The target is UPF0145 protein GX808_05335, from a Syntrophomonadaceae bacterium.

Target sequence: MIITTTQTIENRSIQEYLGLVAGESIMEAHAAKEILNGIANNKDEASEIYKSKMTQARLSAIAEMIAKAEKMGADAIVAIGFNYQVIHDEMLMFATSGTAVKLAESALSM

Starting nanobody, numbered sequentially along the chain: QVQLQESGGGLVQAGGSLRLSCAASGNTDDLFLMGWYRQAPGKEREFVAAITWKGSTVYADSVKGRFTISRDNAKNTVYLQMNSLKPEDTAVYYCASGFGEYWGQGTQVTVSS

The two are predicted to dock like this:
Amino acid sequence: MIITTTQTIENRSIQEYLGLVAGESIMEAHAAKEILNGIANNKDEASEIYKSKMTQARLSAIAEMIAKAEKMGADAIVAIGFNYQVIHDEMLMFATSGTAVKLAESALSM
Amino acid sequence: QVQLQESGGGLVQAGGSLRLSCAASGNTDDLFLMGWYRQAPGKEREFVAAITWKGSTVYADSVKGRFTISRDNAKNTVYLQMNSLKPEDTAVYYCASGFGEYWGQGTQVTVSS
């Protein structure tokens, strides 16, 4: 499965637009609260904990999005975007979205 | 609806290897995403790796290059090959499926110095 933030893939034209796919990951605000309340020893340490949690959420959401695109018969996901939001004061959500597509065969294989 | 059973945990010295297995049973028609998470004492559960039905994989940076996720779709089983183990890898490892809907009971992995 090819994934990209670009709207197209060079030398592989889009044959079919299969639709929107998304993946979500929700992280309890406990990680954000640890940073705010100074549970980490210093600001740099708190920042690294937060970055690690956000990275984990992103990877989980991407895996979910890829699995959904596979169910649709996609060859690729284009125009991928990311969003991070605080939900209900207690949760941090990471969301990813993209357009699942089928690609033409490469003209290079003759 | 789906039951997940982990196995293969244990005690191993640093630098050693373990292979975890996760067998799925029950209604297995929808196992498009399976993965591993881990939880060390006093820490939140963290993502380790995931694999799609067609074999696309995603890894946490902390395990990339050392851990390999694979699956046998005929057996509805997912594996985690863990090489070059470090004491930091000590945790209870959980298998998950159905976009996090189903979880196993966990298997303990302990890496000693």
């Amino acid at each position: 499965m090819i994934i990209t933030t670009t709207q197209t893939i060079e030398n592989r034209s889009i044959q079919e637009y299969l639709g929107l796919v998304a993946g979500e990951s929700i992280m309890e605000a406990h990680a954000a609260k640890e940073i705010l309340n100074g549970i980490a020893n210093n600001k740099d340490e708190a920042s690294e904990i937060y970055k690690s949690k956000m990275t984990q959420a992103r990877l989980s959401a991407i895996a979910e999005m890829i699995a959904k695109a596979e169910k649709m018969g996609a060859d690729a996901i284009v125009a991928i975007g990311f969003n991070y939001q605080v939900i209900h004061d207690e949760m941090l959500m990471f969301a990813t979205s993209g357009t699942a597509v089928k690609l033409a065969e490469s003209a290079l294989s003759m | 609806q789906v039951q997940l059973q982990e196995s293969g945990g244990g005690l191993v010295q640093a630098g050693g290897s373990l292979r975890l297995s996760c067998a799925a049973s029950g209604n297995t028609d929808d196992l498009f995403l399976m993965g591993w998470y881990r939880q060390a004492p006093g820490k939140e559960r963290e993502f380790v790796a995931a694999i799609t039905w067609k074999g696309s994989t995603v890894y946490a940076d902390s395990v990339k290059g050392r851990f390999t996720i694979s699956r046998d779709n005929a057996k509805n089983t997912v594996y985690l090959q863990m090489n070059s183990l470090k004491p930091e890898d000590t945790a209870v490892y959980y298998c998950a499926s159905g976009f996090g809907e189903y979880w196993g009971q966990g298997t303990q992995v302990t890496v000693s110095s």

Every structure and binding outcome here was predicted by computation, and none was measured.

## Step 1: S56N

The first replacement was S56N in the binder's CDR2, where Ser56 hydrogen-bonded to the target's Glu70. The modelled interface improved, making this the best design so far.

Asn56 kept that bond, added one to the backbone of the target's Met1 and packed against its Ile66. The longer amide side chain probably bridged partners that serine could not span. Some packing by the binder's Thr52 and Phe99 was lost along the way.

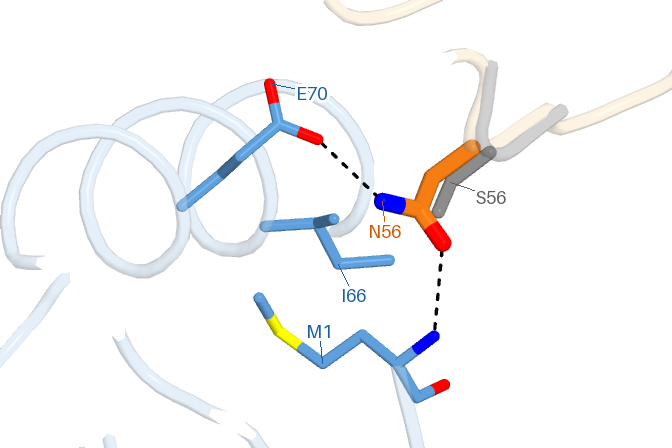
S56N beside the target's Met1, Ile66 and Glu70, with the old side chain in gray, the new one in orange and target residues in blue. Only one of the repeated predictions is pictured each time, with dashes for its possible hydrogen bonds; only those that persist from model to model count as bonds in the text.

## Step 2: T52I

T52I changed a CDR2 threonine that lay against the target's Ile66 and Ala67 and hydrogen-bonded to Glu70. The calculation strongly disfavored it, and Thr52 stayed.

No reliable binding pose emerged. Isoleucine is larger and has no hydroxyl, so lost hydrogen bonding, crowding or both could have been responsible.

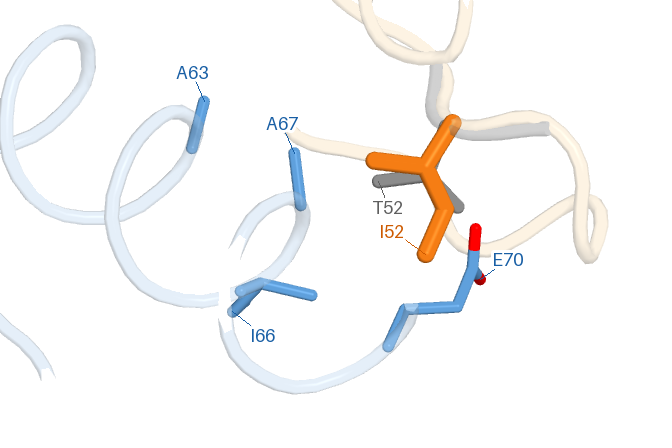
T52I laid onto the earlier design's pose, with the target's Ala63, Ile66, Ala67 and Glu70.

## Step 3: L33R+W53R+G55A

In CDR1, Leu33 rested on the target's Ala63, Glu64 and Ala67. In CDR2, Trp53 made a backbone hydrogen bond to the target's Glu70, which Gly55 only grazed. With L33R+W53R+G55A, the modelled interface deteriorated sharply, and the set was dropped.

The binder could not be placed with confidence. A long, charged arginine may have fitted poorly over the alanines that leucine had covered, but any of the replacements could have contributed.

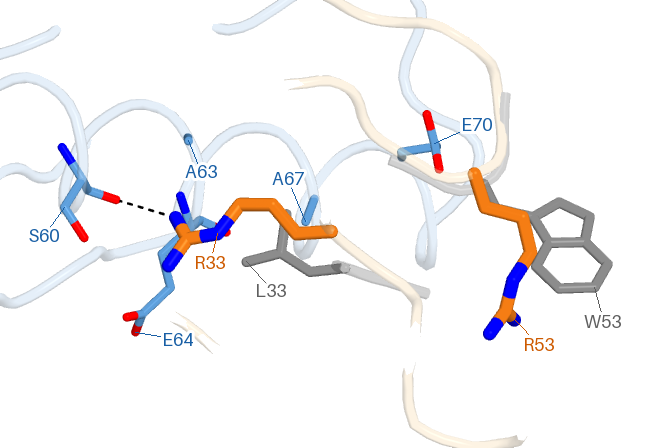
L33R and W53R with the target's Ser60, Ala63, Glu64, Ala67 and Glu70.

## Step 4: F32Y+F99Y

F32Y+F99Y added a hydroxyl to each of two binder rings: Phe32 in CDR1, which touched the target's Lys71, and Phe99 in CDR3, which touched its Glu64. The modelled interaction got stronger, and both tyrosines were carried forward.

Tyr32 now packed against Ala67, Glu70 and Lys71 and hydrogen-bonded to Glu70, while Tyr99 stayed on Glu64. The binder's Thr52 lost touch with Ile66, and its Trp53 lost the backbone bond. The new contacts pointed to position 32, though this step could not separate the pair.

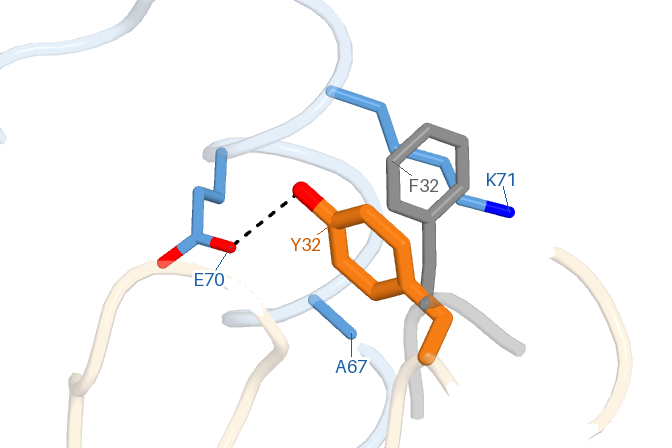
F32Y next to the target's Ala67, Glu70 and Lys71.

## Step 5: Y32F+N56S

Y32F+N56S restored two starting residues. The binder's Tyr32 and Asn56 both hydrogen-bonded to the target's Glu70, with Tyr32 also covering Ala67 and Lys71, and Asn56 reaching Met1 and Ile66. The calculation disfavored the reversal, so it was set aside.

Phe32 touched only Lys71, and Ser56 held only its bond to Glu70. The binder's Thr52 regained contact with Ile66, which apparently did not make up for the thinner network around the glutamate.

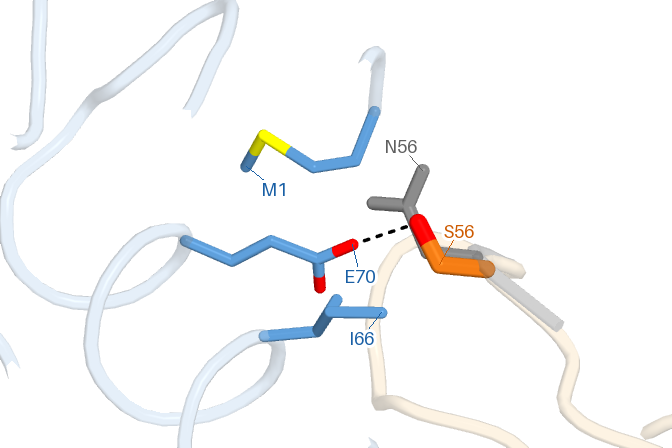
N56S with the target's Met1, Ile66 and Glu70.

## Step 6: A50R+N56H+Y99W

A50R+N56H+Y99W enlarged three binder side chains. Ala50 in CDR2 just brushed the target's Ala63, Asn56 linked Met1, Ile66 and Glu70, and Tyr99 lay on Glu64. The modelled interaction became much weaker, and none of the three was kept.

The prediction gave no dependable pose. Arginine may have lacked room, histidine may have missed the amide's hydrogen bonds, or tryptophan may have been too broad. These possibilities could not be told apart.

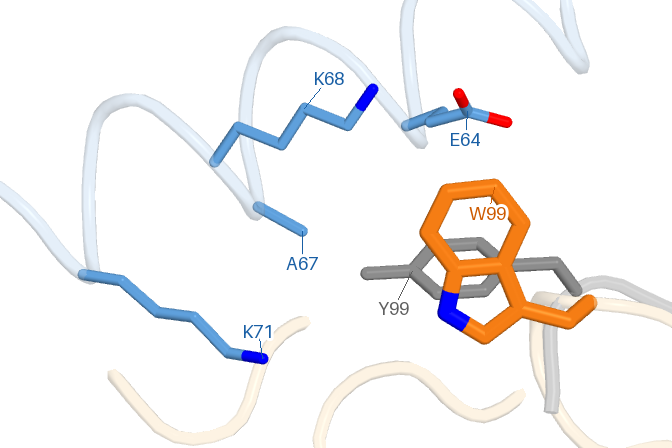
Y99W superimposed on the earlier design's pose, near the target's Glu64, Ala67, Lys68 and Lys71.

## Step 7: T28S+K54L+G100N

T28S+K54L+G100N touched all three CDRs. The binder's Thr28 and Gly100 had no consistent contact with the target, while Lys54 packed against the target's Glu70 and bonded to it through the backbone. The calculation favored this combination, which became the best design so far.

Asn100 formed a new hydrogen bond to the target's Ser60. Leu54 preserved the lysine's contacts, and Ser28 still had no regular partner. The Ser60 bond was a plausible source of the gain, but no replacement here was tested separately.

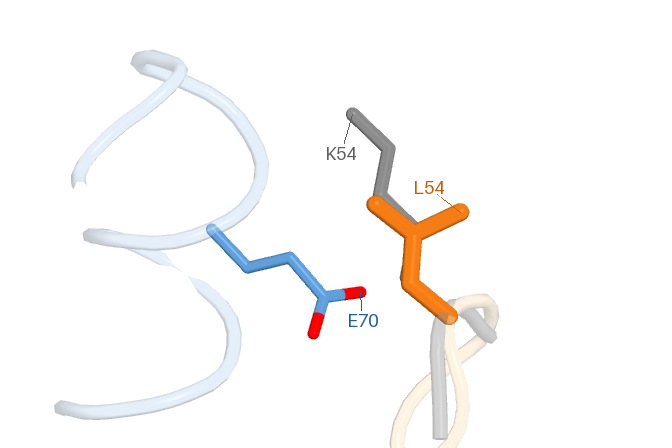
K54L alongside the target's Glu70.

## Step 8: Y99V

Y99V swapped the CDR3 ring lying on the target's Glu64 for a small, branched side chain. The modelled interface deteriorated, so Tyr99 remained.

Val99 still touched Glu64, but there were losses elsewhere. The binder's Asp29 lost its salt bridge to the target's Lys71, and its Phe47 and Asn100 both lost contact with Ser60. The ring may therefore have helped seat the binder as a whole.

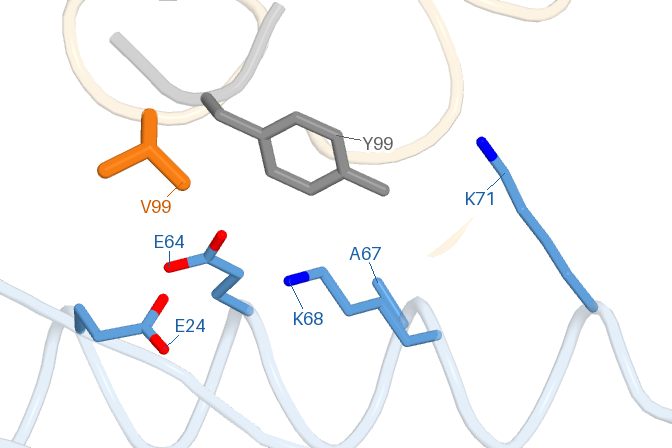
Y99V among the target's Glu24, Glu64, Ala67, Lys68 and Lys71.

## Step 9: L54H

L54H changed the CDR2 leucine that packed on the target's Glu70 and made a backbone hydrogen bond to it. The modelled interaction was essentially unchanged, and the best design so far kept Leu54.

His54 made the same contacts, and the binder's Glu44 picked up some packing against the target's Lys53. Lysine, leucine and histidine had all supported the backbone bond, suggesting that the side chain mattered little here.

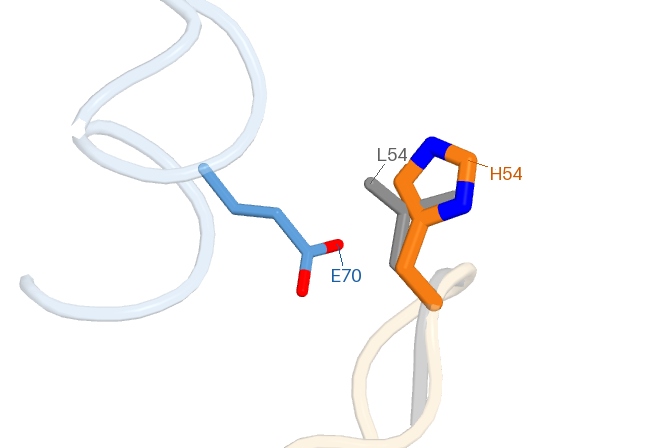
L54H beside the target's Glu70.

## Step 10: T52V

The binder's Thr52 now sat against the target's Ala67 and Glu70, still hydrogen-bonded to the latter. T52V exchanged its hydroxyl for a methyl group. The modelled interface deteriorated badly, and threonine was retained.

There was no trustworthy pose to inspect. Because valine is nearly the size and shape of threonine, bulk was an unlikely explanation. The missing hydroxyl accounted better for both this result and that of isoleucine.

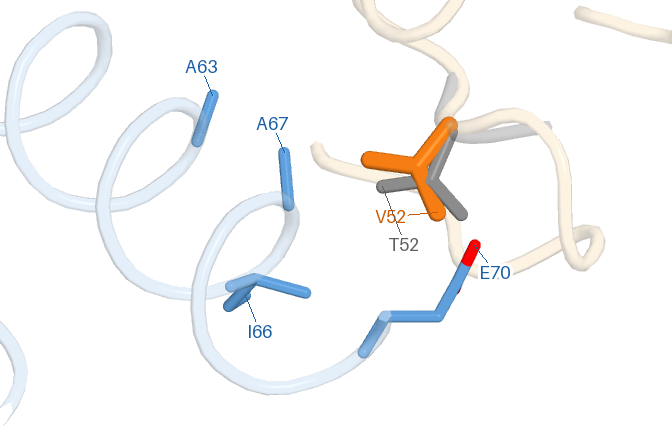
T52V placed on the earlier design's pose, with the target's Ala63, Ile66, Ala67 and Glu70.

## Step 11: Y32F

Y32F alone removed the hydroxyl from the CDR1 tyrosine, which covered the target's Ala67, Glu70 and Lys71 and hydrogen-bonded to Glu70. The modelled interaction got weaker, and Tyr32 stayed.

Phe32 again touched only Lys71. This isolated a replacement that had previously come in pairs, and suggested that the hydroxyl both bonded to the glutamate and held the ring against more of the helix.

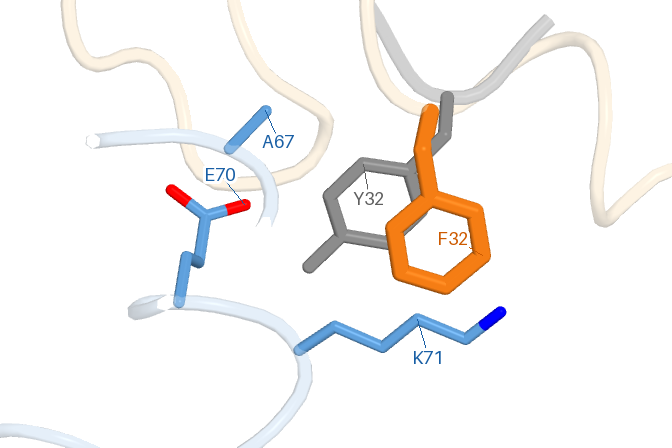
Y32F with the target's Ala67, Glu70 and Lys71.

## Step 12: A50Y+N56R

A50Y+N56R put large side chains at two CDR2 positions. Ala50 had only a glancing contact with the target's Ala63, while Asn56 bonded to Glu70 and the Met1 backbone and packed on Ile66. The pair was heavily disfavored by the calculation and discarded.

No convincing complex was predicted. Arginine can pair with glutamate, but it may have been too long for this spot. Tyrosine may equally have overfilled the space beside Ala63.

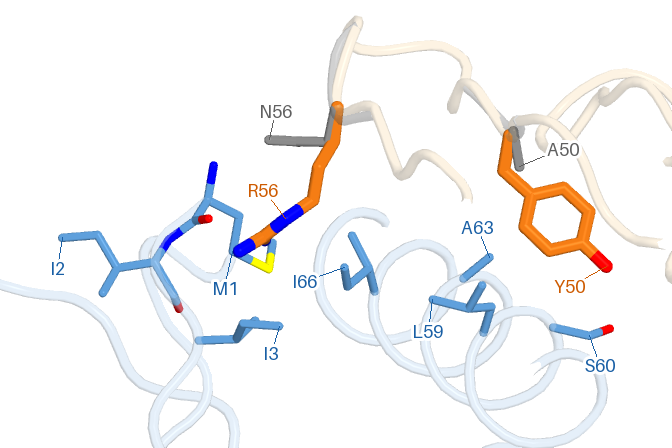
N56R and A50Y laid onto the earlier design's pose, with the target's Met1, Ile2, Ile3, Leu59, Ser60, Ala63 and Ile66.

## Step 13: V58G

V58G removed the CDR2 side chain that packed against the target's Leu59 and Ala63. The modelled interaction weakened greatly, so Val58 was kept.

The binder no longer had a well-defined position. Glycine would have left this hydrophobic patch uncovered, and its flexibility may also have loosened the binder's own strand.

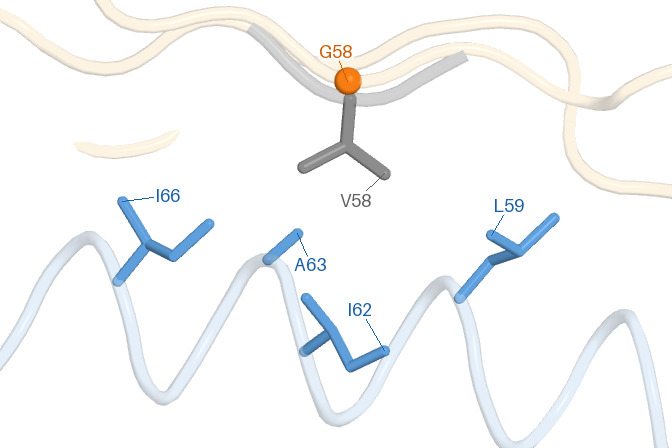
V58G superimposed on the earlier design's pose, facing the target's Leu59, Ile62, Ala63 and Ile66.

## Step 14: T52L

T52L tried a differently branched side chain in place of the binder's Thr52, with its packing on the target's Ala67 and its hydrogen bond to Glu70. The calculation disfavored it by a wide margin, and Thr52 remained.

The pose was unreliable, as with isoleucine and valine. These side chains differ in shape but all lack a hydroxyl, which strengthened the inference that the hydrogen bond was what counted.

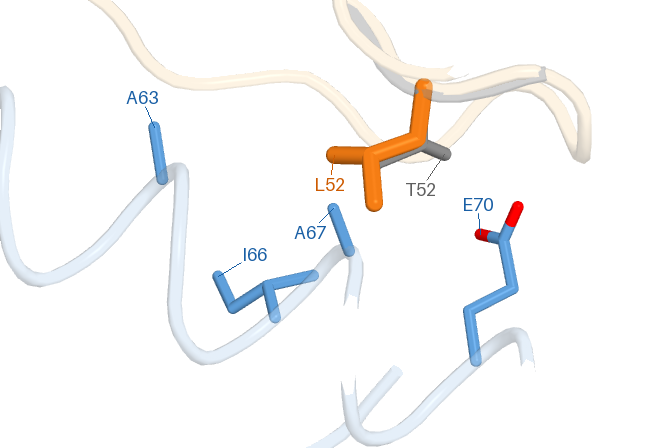
T52L placed on the earlier design's pose, near the target's Ala63, Ile66, Ala67 and Glu70.

## Step 15: W53F+N56E

W53F+N56E altered two CDR2 residues. Trp53 by now only skimmed the target's Glu70, whereas Asn56 bonded to it and to the Met1 backbone. A steep deterioration of the modelled interface followed, and neither replacement was adopted.

No credible pose was found. Glutamate at position 56 would have brought a negative charge close to Glu70 and removed a hydrogen-bond donor. That made it the likelier cause, although W53F was not tested alone.

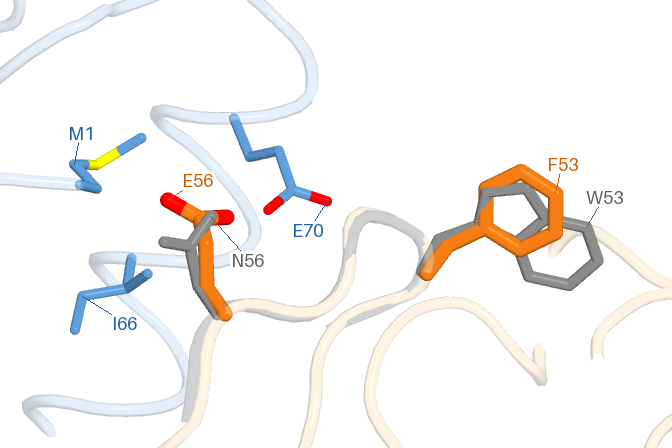
N56E and W53F laid onto the earlier design's pose, with the target's Met1, Ile66 and Glu70.

## Step 16: N56P

N56P put proline in place of the CDR2 asparagine that connected the target's Met1, Ile66 and Glu70. The modelled interaction got far weaker, and Asn56 stayed.

The prediction did not settle on a pose. Proline cannot donate hydrogen bonds and restricts the backbone, so it could have both removed the polar links and distorted the loop.

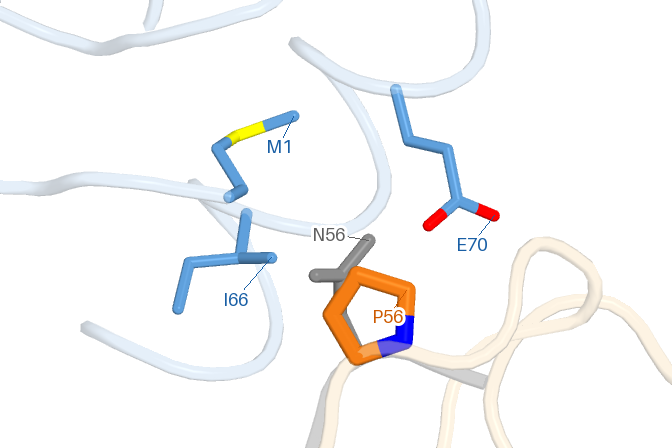
N56P superimposed on the earlier design's pose, beside the target's Met1, Ile66 and Glu70.

## Step 17: T52I+V58I

T52I+V58I replaced the binder's Thr52, bonded to the target's Glu70, and its Val58, packed on Leu59 and Ala63. The calculation strongly disfavored the pair, which was not carried forward.

The binder's placement was again uncertain. T52I had already had this effect by itself, so the step said little about whether isoleucine could fit at position 58.

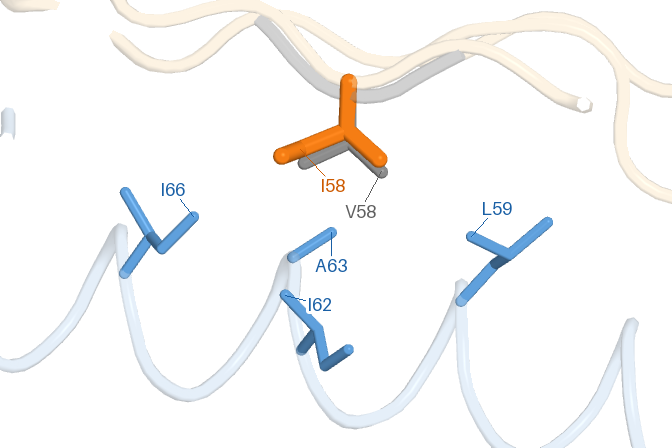
V58I placed on the earlier design's pose, with the target's Leu59, Ile62, Ala63 and Ile66.

## Step 18: Y32F+N56S+Y99F

Y32F+N56S+Y99F returned three binder positions to their starting residues. Tyr32 and Asn56 both bonded to the target's Glu70, and Tyr99 rested on Glu64. The modelled interface deteriorated severely, leaving the best design so far unchanged.

No reliable pose remained. Weakening the network around Glu70 probably contributed, but the starting design had found a pose with these same residues, so the contacts did not explain the size of the drop.

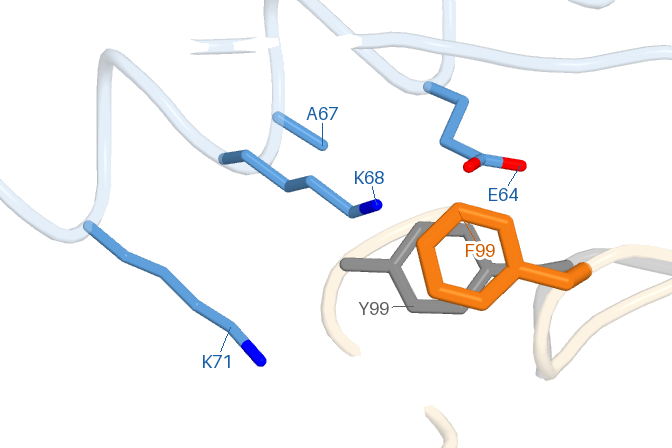
Y99F laid onto the earlier design's pose, near the target's Glu64, Ala67, Lys68 and Lys71.

## The final design

The best design overall came from step 7 and carried T28S+F32Y+K54L+S56N+F99Y+G100N. Its modelled interaction was much stronger than that of the starting nanobody, and its interface was predicted with moderate confidence.

Final sequence: QVQLQESGGGLVQAGGSLRLSCAASGNSDDLYLMGWYRQAPGKEREFVAAITWLGNTVYADSVKGRFTISRDNAKNTVYLQMNSLKPEDTAVYYCASGYNEYWGQGTQVTVSS

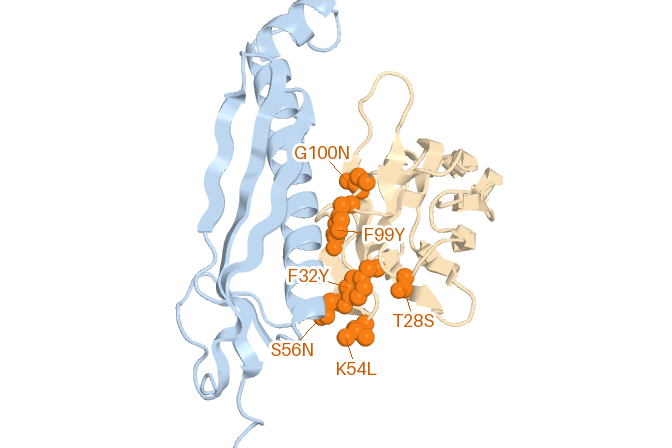
The whole final complex, with the target in pale blue, the binder in pale orange and the side chains that differ from the start as orange spheres.

## What this target wants

The predictions favored a binder that surrounded the target's Glu70 with neutral hydrogen-bond donors: tyrosine at binder position 32, threonine at 52 and asparagine at 56, the last also reaching the target's Met1 backbone. Position 54 bonded through its backbone and accepted different side chains.

Further along the helical face, the favored design covered the target's Leu59, Ala63 and Ala67 with the hydrophobic Leu33, Phe47 and Val58, and tyrosine at 99 was preferred to valine against Glu64. Polar contacts completed the interface, from the binder's Tyr37 and Asn100 to Ser60, Asp29 to Lys71 and Glu44 to Lys53, though these residues were not tested individually.

The predictions argued against losing the hydroxyl at binder position 32 or 52, proline at 56 and glycine at 58. Bulky residues at 50, arginine at 33 and charged residues at 56 appeared only in disfavored combinations, so the case for avoiding them is less certain.